This site asks a binder to solve two chemical problems together. Its loops set acidic side chains, which are costly to pull out of water, beside nonpolar ones that favor burial. The target is a DUF192 domain-containing protein from Alcaligenaceae, and the binder is a nanobody.

Target sequence: MGGHPVQAEYAATPEALREGLMHRTALAADAGMLFELGEPDIHCFWMKNTLIPLSIAFIGRDGRIVDIQDMQPRSLEPHCPTAPATQALEMNQGWFARAGVRAGDRVTR

Starting nanobody: QLQLVESGGGLVQAGGSMRLSCAASRNIDGYAMGWHRQAPGKQRELVAKILGEIIYYADSVKGRFTISRDNTKNTVYLQMNSLKVEDTAVYYCAAQTLSANLEYWGQGTQVTVSS

A model of the two together, with the target as the first chain:
């Protein structure tokens, strides 16, 4: 991710996607979660039952970041990508900014 | 189980208008509601989506199609104006939960635009 290694857990099963990072009290500095969302769509996320501040990067079919949004703990505010995405990457809030990662950047696994 | 039933499809001349309806079997609050379409021999594509005040349209329909919802009737609408032959497809209503992969789909309604 922008030349910065990420230690992402992988969520692809219905149960893992639903759980996400809920109830976690901390993430290591470069840890996160990569969500496999399937078909390109406006996949909206929220922070229900999520206790730590996160940022989400929505990733399009071409492997590039569509946009990045900061999300507040426990908030029910929906966060939707501005264009269809097939994956999403959640990291500690501010991680993308500190790593110099922005919309348009390619994500490699 | 959430059930979705589309209606309002049919035959229309190019340049005409048509309104699709999607009736849900229960309350649709909290769902991201959307319309997708699949033309013969093509992959299904997202047309429009609504969640609260957040609305998305595919570039191919912007300015011509309008998505709306009536939560008191558990119904989502797609108003289609200035129809083109390229809009010919089966249109599907879908409902999705947030941060989850649960999806509910209707059976589809055929829209045929003739020149």
């Amino acid at each position: 991710m922008g030349g910065h290694p990420v230690q992402a857990e992988y969520a692809a099963t219905p149960e893992a996607l639903r759980e996400g990072l809920m109830h976690r009290t901390a993430l290591a500095a470069d840890a996160g979660m990569l969500f496999e969302l399937g078909e390109p769509d406006i996949h909206c996320f929220w922070m229900k039952n999520t206790l730590i501040p996160l940022s989400i990067a929505f990733i399009g079919r071409d492997g590039r970041i569509v946009d990045i949004q900061d999300m507040q703990p426990r908030s029910l505010e929906p966060h939707c990508p501005t264009a269809p995405a097939t994956q999403a990457l959640e990291m500690n809030q501010g991680w993308f900014a500190r790593a110099g990662v922005r919309a348009g950047d390619r994500v490699t696994r | 189980q959430l059930q979705l039933v589309e209606s309002g499809g049919g035959l229309v001349q190019a340049g005409g208008s048509m309104r699709l309806s999607c009736a849900a079997s229960r309350n649709i609050d909290g769902y991201a509601m959307g319309w997708h379409r699949q033309a013969p021999g093509k992959q299904r594509e997202l047309v429009a989506k609504i969640l609260g005040e957040i609305i998305y349209y595919a570039d191919s329909v912007k300015g011509r199609f309008t998505i709306s919802r009536d939560n008191t009737k558990n119904t989502v609408y797609l108003q289609m104006n200035s129809l083109k032959v390229e809009d010919t497809a089966v249109y599907y209503c879908a409902a999705q939960t947030l941060s989850a992969n649960l999806e509910y789909w209707g059976q589809g309604t055929q829209v045929t635009v003739s020149s």

Numbering runs sequentially along each chain and follows no antibody scheme. All structures and binding effects here are computed, not measured. Every replacement is made in the incumbent, the best nanobody so far.

## Round 1

Q: What does Gly52→Arg do in CDR2?

A: It is predicted to be helpful and is kept. Glycine has no steady contact, whereas arginine reaches target Pro78, probably adding buried surface.

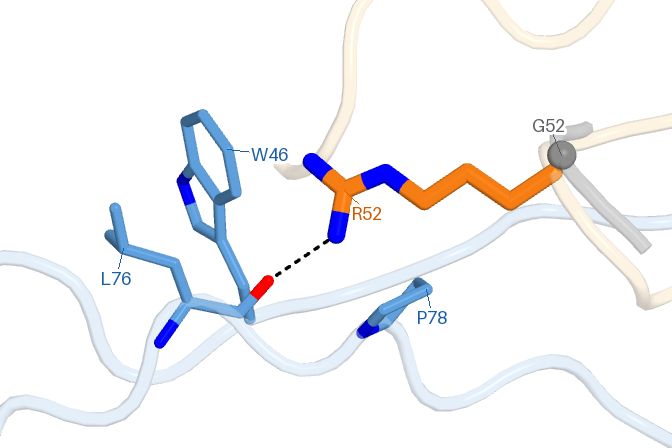
Gly52→Arg near target Trp46, Leu76 and Pro78, with the old side chain gray, the new one orange and target residues blue. Only one of the repeated predictions is pictured each time, with dashes for its possible hydrogen bonds; the text counts only contacts that most of the models share.

## Round 2

Q: How does Leu51→Ile + Tyr56→Ile + Leu98→Ile fare?

A: It comes out far behind in the prediction and is dropped. Both leucines rest against target Cys44 and Pro78, and the tyrosine against target Ile42 and Pro84. The variant cannot be placed reliably. Isoleucine's branch near the backbone may fit poorly, but no single replacement can be blamed.

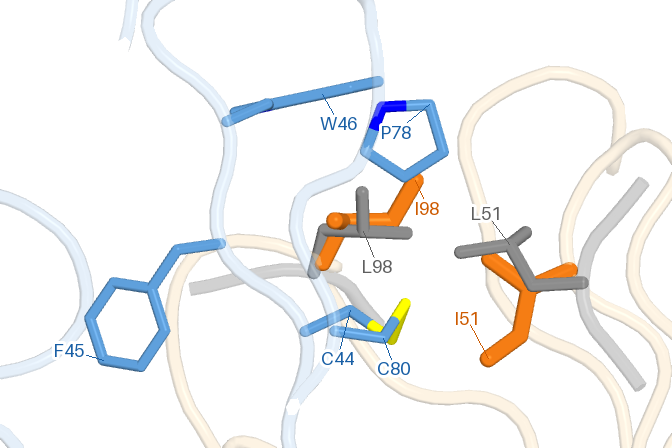
Leu98→Ile and Leu51→Ile near target Cys44, Trp46 and Pro78.

## Round 3

Q: What follows from Ser99→Gln + Asn101→Ala in CDR3?

A: The variant is predicted to bind more tightly and becomes the incumbent. Gln99 keeps serine's backbone hydrogen bond to target Cys44, meets target Phe45, and bonds to the target backbone at Leu17 instead of Trp46. Ala101 gives up hydrogen bonds to target Leu37 and His43 and lies against target Arg18. Glutamine's reach may help, though either replacement could be responsible.

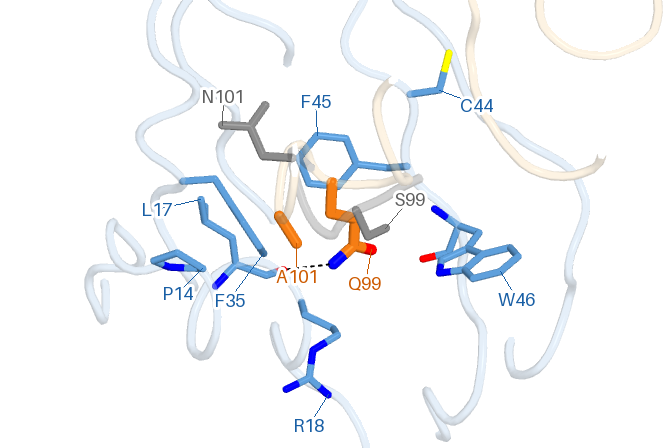
Ser99→Gln and Asn101→Ala near target Leu17, Arg18, Cys44 and Phe45.

## Round 4

Q: What about Tyr56→Trp + Gln96→Ser + Gln99→Leu?

A: Predicted binding is much weaker, so the incumbent stays. Trp56 adds a hydrogen bond to the backbone of target Thr82, but Ser96 loses the bond to target His43, and Leu99 the one to target Leu17. These CDR3 losses plausibly outweigh the gain.

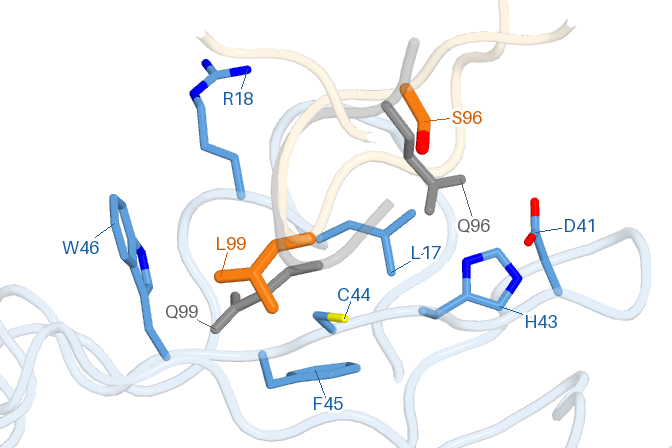
Gln99→Leu and Gln96→Ser near target Leu17, His43 and Phe45.

## Round 5

Q: How does Gln99→Arg compare?

A: It is predicted to be harmful and is set aside. Arginine keeps the contacts with target Cys44 and Phe45, reaches target Phe35, and bonds to the target backbone at Arg18 and Trp46. Binder Gln96 switches from target His43 to Asp41. Burying a charge among nonpolar groups may cost more than the new contacts repay.

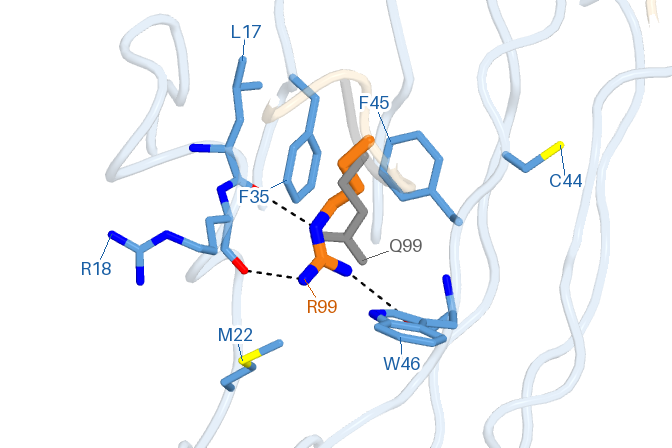
Gln99→Arg near target Leu17, Arg18, Phe35 and Phe45.

## Round 6

Q: Does Tyr56→Phe change anything?

A: It is predicted to be harmless, with no real gain, and tyrosine stays. Either ring covers target Ile42 and Pro84, suggesting that the hydroxyl contributes little.

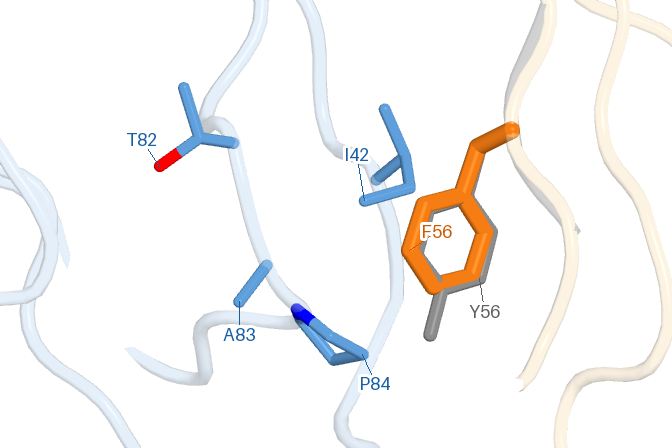
Tyr56→Phe near target Ile42 and Pro84.

## Round 7

Q: What happens with Gln99→Met?

A: It comes out about level in the prediction, so glutamine remains. Methionine loses the hydrogen bond to target Leu17, keeps the backbone bond to target Cys44, and nestles among target Phe35, Phe45 and Trp46. Nonpolar packing by a similarly long, neutral chain seems to compensate.

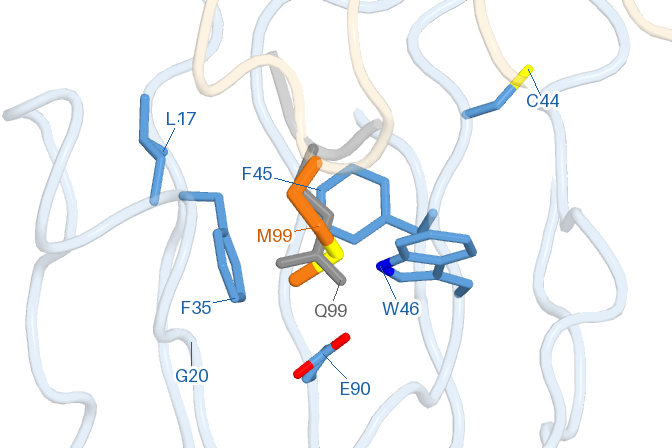
Gln99→Met near target Leu17, Phe35, Phe45 and Trp46.

## Round 8

Q: What is the effect of Lys49→Ala in CDR2?

A: It is predicted to be very harmful and is discarded. Lysine forms a salt bridge with target Asp41 and leans on target Ile42. With alanine, no dependable binding arrangement emerges, which suggests that lysine anchors the interface.

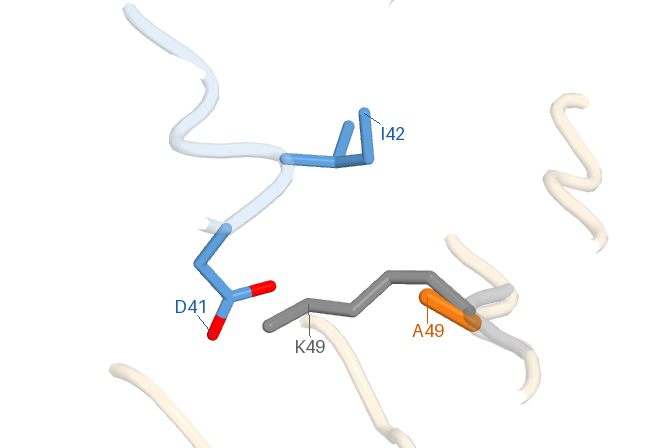
Lys49→Ala, laid onto the incumbent's pose, near target Asp41 and Ile42.

## Round 9

Q: Where does Leu98→Met in CDR3 land?

A: It comes out ahead in the prediction and is carried forward. Methionine retains leucine's contacts with target Cys44, Phe45 and Trp46 and adds target Pro78. Its longer, flexible chain probably follows this nonpolar surface more closely.

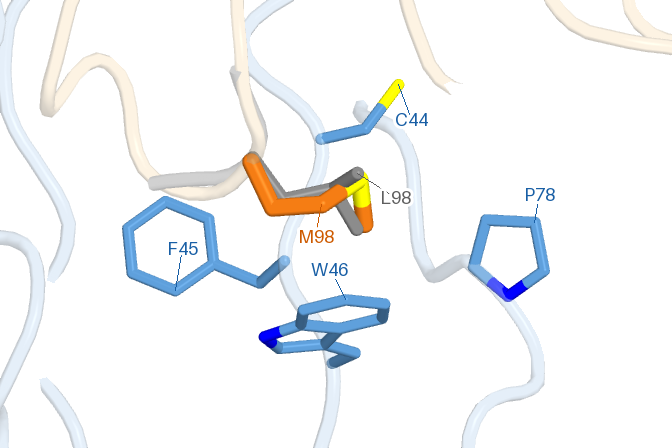
Leu98→Met near target Cys44, Phe45, Trp46 and Pro78.

## Round 10

Q: How does Ile54→Met + Gln96→His + Gln99→Leu fare?

A: The variant is predicted to bind far more weakly and is dropped. Met54 trades target Pro78 for Ile42, and His96 bonds to target Asp41 instead of His43. Leu99 touches target Arg18 but loses glutamine's hydrogen bonds to target Leu17, Cys44 and Trp46. That lost grip on the backbone is a plausible cause, though it is not isolated.

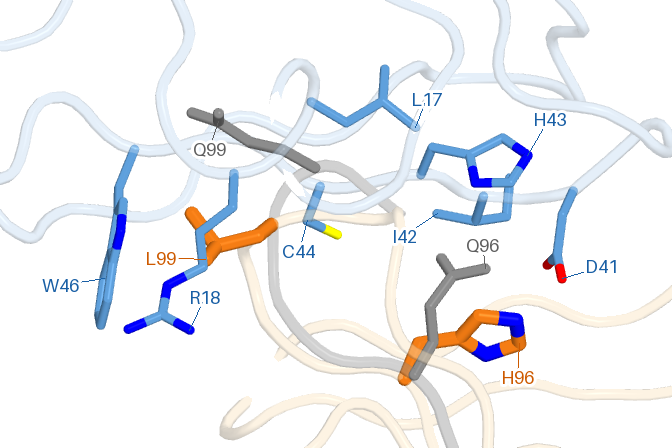
Gln99→Leu and Gln96→His near target Arg18, Asp41, His43 and Cys44.

## Round 11

Q: What comes of Ala32→Gly + Leu51→Phe + Gln96→Thr?

A: Together they are predicted to be helpful, and all are kept. Position 32, in CDR1, has no steady contact before or after. Phe51 covers target Cys44 and Pro78, as leucine does. Thr96 loses the bond to target His43 and only grazes target Asp41, which gains a hydrogen bond from binder His36. The broader ring or this rearrangement could explain the gain.

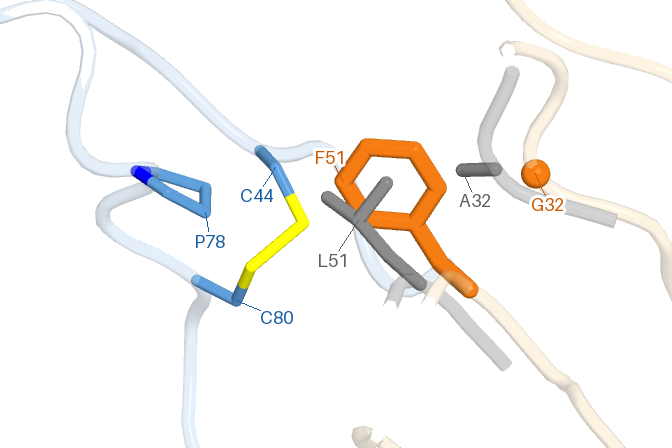
Leu51→Phe and Ala32→Gly, shown with target Cys44, Pro78 and Cys80.

## Round 12

Q: What about Ile54→Asn + Gln99→Arg + Leu102→Gly?

A: This set falls behind in the prediction and is not kept. Asn54 scarcely reaches target Cys80, where isoleucine packs, and Gly102 loses a faint contact with target Pro14. Arg99 again sits among target Leu17, Phe35 and Phe45, so buried charge and thinner packing may both contribute.

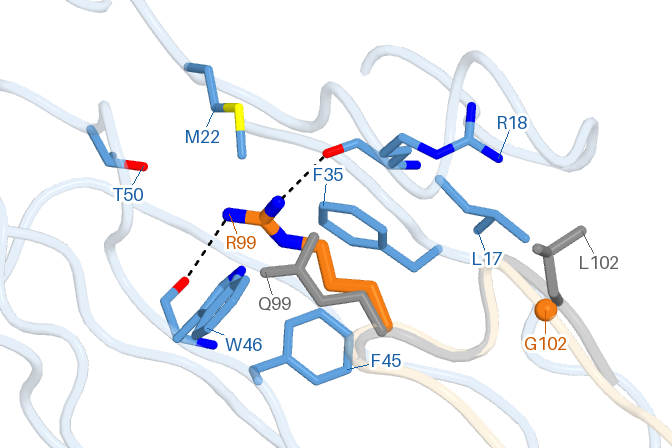
Gln99→Arg and Leu102→Gly, shown with target Leu17, Phe35 and Phe45.

## Round 13

Q: What does Ile54→Thr + Thr96→Tyr + Leu102→Ile do?

A: It is predicted to be very harmful, and the incumbent stands. The original residues contact target Cys80, Asp41 and Pro14 respectively, the latter two only lightly. The variant has no trustworthy modelled placement, so contacts cannot identify the cause.

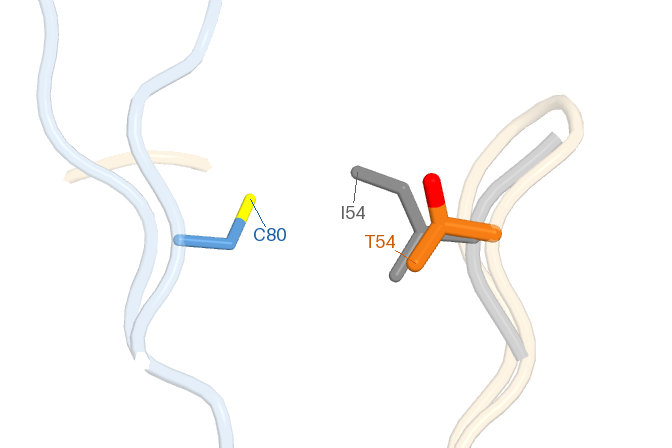
Ile54→Thr, laid onto the incumbent's pose, near target Cys80.

## Round 14

Q: How does Ile54→Leu in CDR2 compare?

A: Predicted binding is about the same, and isoleucine stays. Leucine keeps the contact with target Cys80 and adds target Ile42, without evident benefit. Either nonpolar shape seems acceptable.

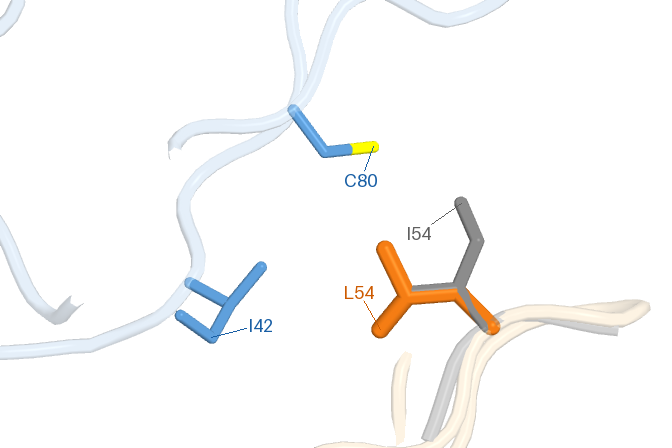
Ile54→Leu near target Ile42 and Cys80.

## Round 15

Q: What happens with Lys49→Tyr?

A: It trails far behind in the prediction, so lysine remains. Tyrosine touches target Ile42 and bonds to its backbone, but the salt bridge to target Asp41 disappears, as does the one from binder Arg44 to target Glu39. A neutral hydrogen bond apparently cannot replace charge pairing here.

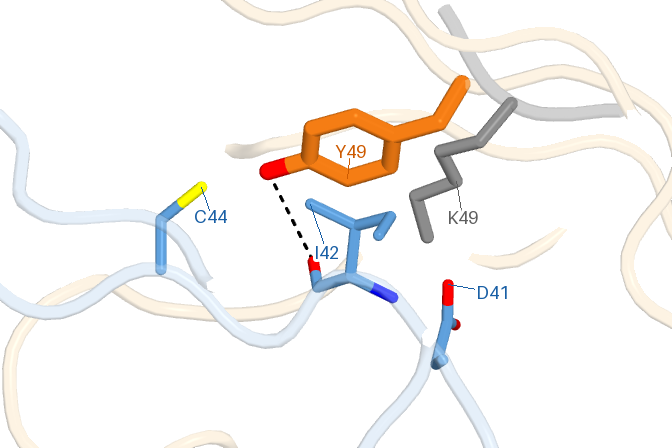
Lys49→Tyr near target Asp41, Ile42 and Cys44.

## Round 16

Q: What follows from Tyr56→Asp + Gln99→Arg + Glu103→Arg?

A: Much weaker binding is predicted, and the set is rejected. Replacing Glu103 removes a negative charge near target Asp41, yet the variant finds no convincing docking position. Likely liabilities are aspartate in place of the ring covering target Ile42 and Pro84, and Arg99, already unfavorable alone.

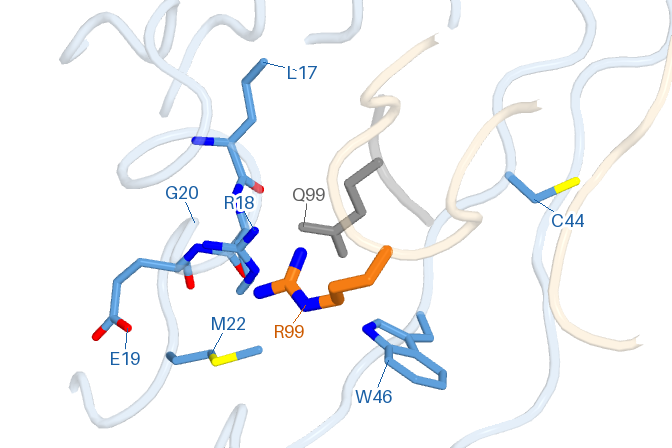
Gln99→Arg, laid onto the incumbent's pose, near target Leu17, Arg18, Cys44 and Trp46.

## Round 17

Q: What is the effect of Ala100→Gly in CDR3?

A: The variant is predicted to bind more tightly and takes over as incumbent. Alanine presses against target Leu37 and His43, which glycine merely brushes. Meanwhile binder Gln99 gains packing against target Trp46, and binder Arg52 against target Pro78. Glycine's backbone freedom may let the loop settle better.

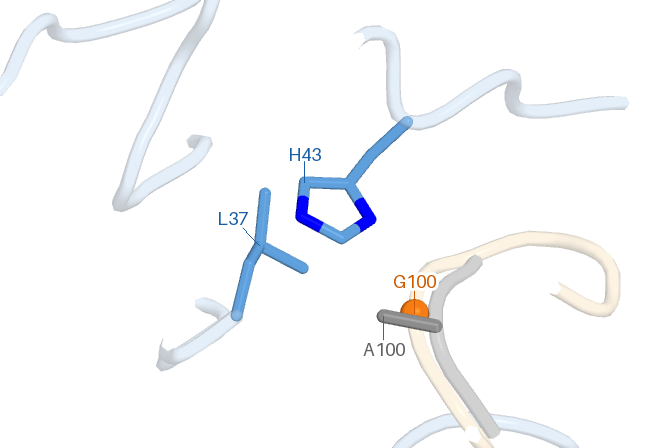
Ala100→Gly near target Leu37 and His43.

## Round 18

Q: Where does Gln99→Asn land?

A: It comes out behind in the prediction, and glutamine stays. Asparagine preserves the hydrogen bonds to target Leu17, Cys44 and Trp46 but no longer packs against that tryptophan. Shorter by one methylene, it probably fills the space less well.

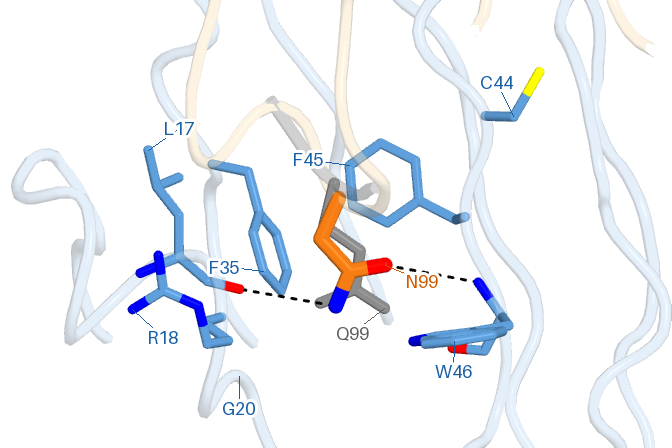
Gln99→Asn near target Leu17, Cys44, Phe45 and Trp46.

## Round 19

Q: Does Thr96→Ser change anything?

A: It is predicted to be very harmful and is dropped. Threonine lightly touches target Asp41 and His43, and serine only the former, a difference too small to explain the result. Other contacts shift, and binder His36 loses its hydrogen bond to target Asp41, so threonine's methyl group may help position its neighbors.

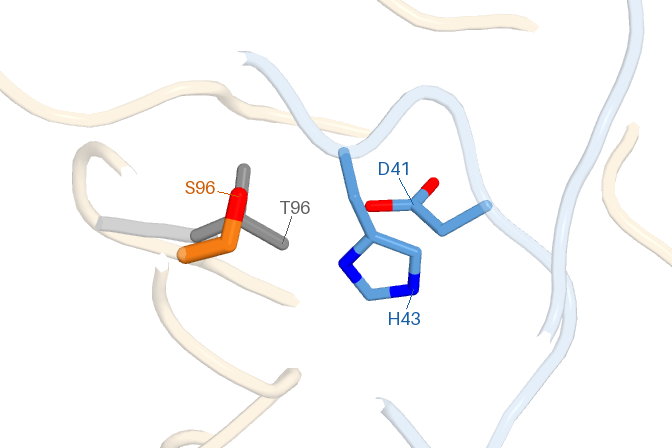
Thr96→Ser near target Asp41 and His43.

## What the predictions favor

The best design is the incumbent from round 17, predicted to bind far more tightly than the starting nanobody. It carries Ala32→Gly + Leu51→Phe + Gly52→Arg + Gln96→Thr + Leu98→Met + Ser99→Gln + Ala100→Gly + Asn101→Ala.

Final sequence: QLQLVESGGGLVQAGGSMRLSCAASRNIDGYGMGWHRQAPGKQRELVAKIFREIIYYADSVKGRFTISRDNTKNTVYLQMNSLKVEDTAVYYCAATTMQGALEYWGQGTQVTVSS

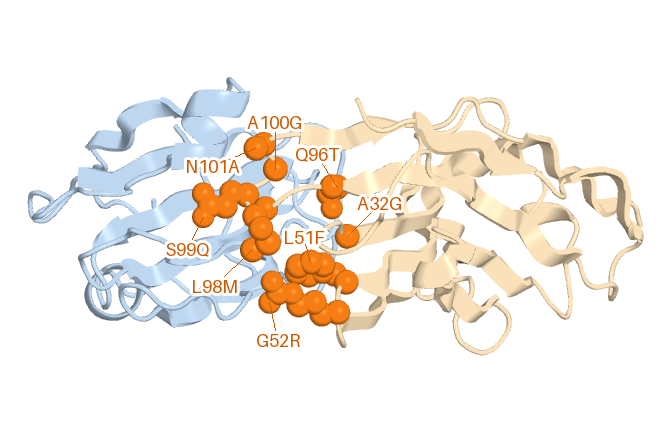
The whole final complex, with the target pale blue, the binder pale orange and side chains that differ from the start as orange spheres.

At the acidic loop, the predictions favor positive partners: binder Lys49 for target Asp41, supported by binder His36, and binder Arg44 for target Glu39. Across the nonpolar surface, they favor binder Phe51 and Met98, an aromatic ring at 56, isoleucine or leucine at 54, and the reach of Arg52.

In CDR3, they favor a neutral, fairly long side chain at 99, glutamine or methionine, with its backbone bonded to target Cys44, alongside Gly100 and Thr96. They argue against removing the charge at binder position 49, shrinking 96 to serine, or putting arginine or asparagine at 99. Leucine at 99 and nonaromatic residues at 56 are also suspect, though they appear only in combinations.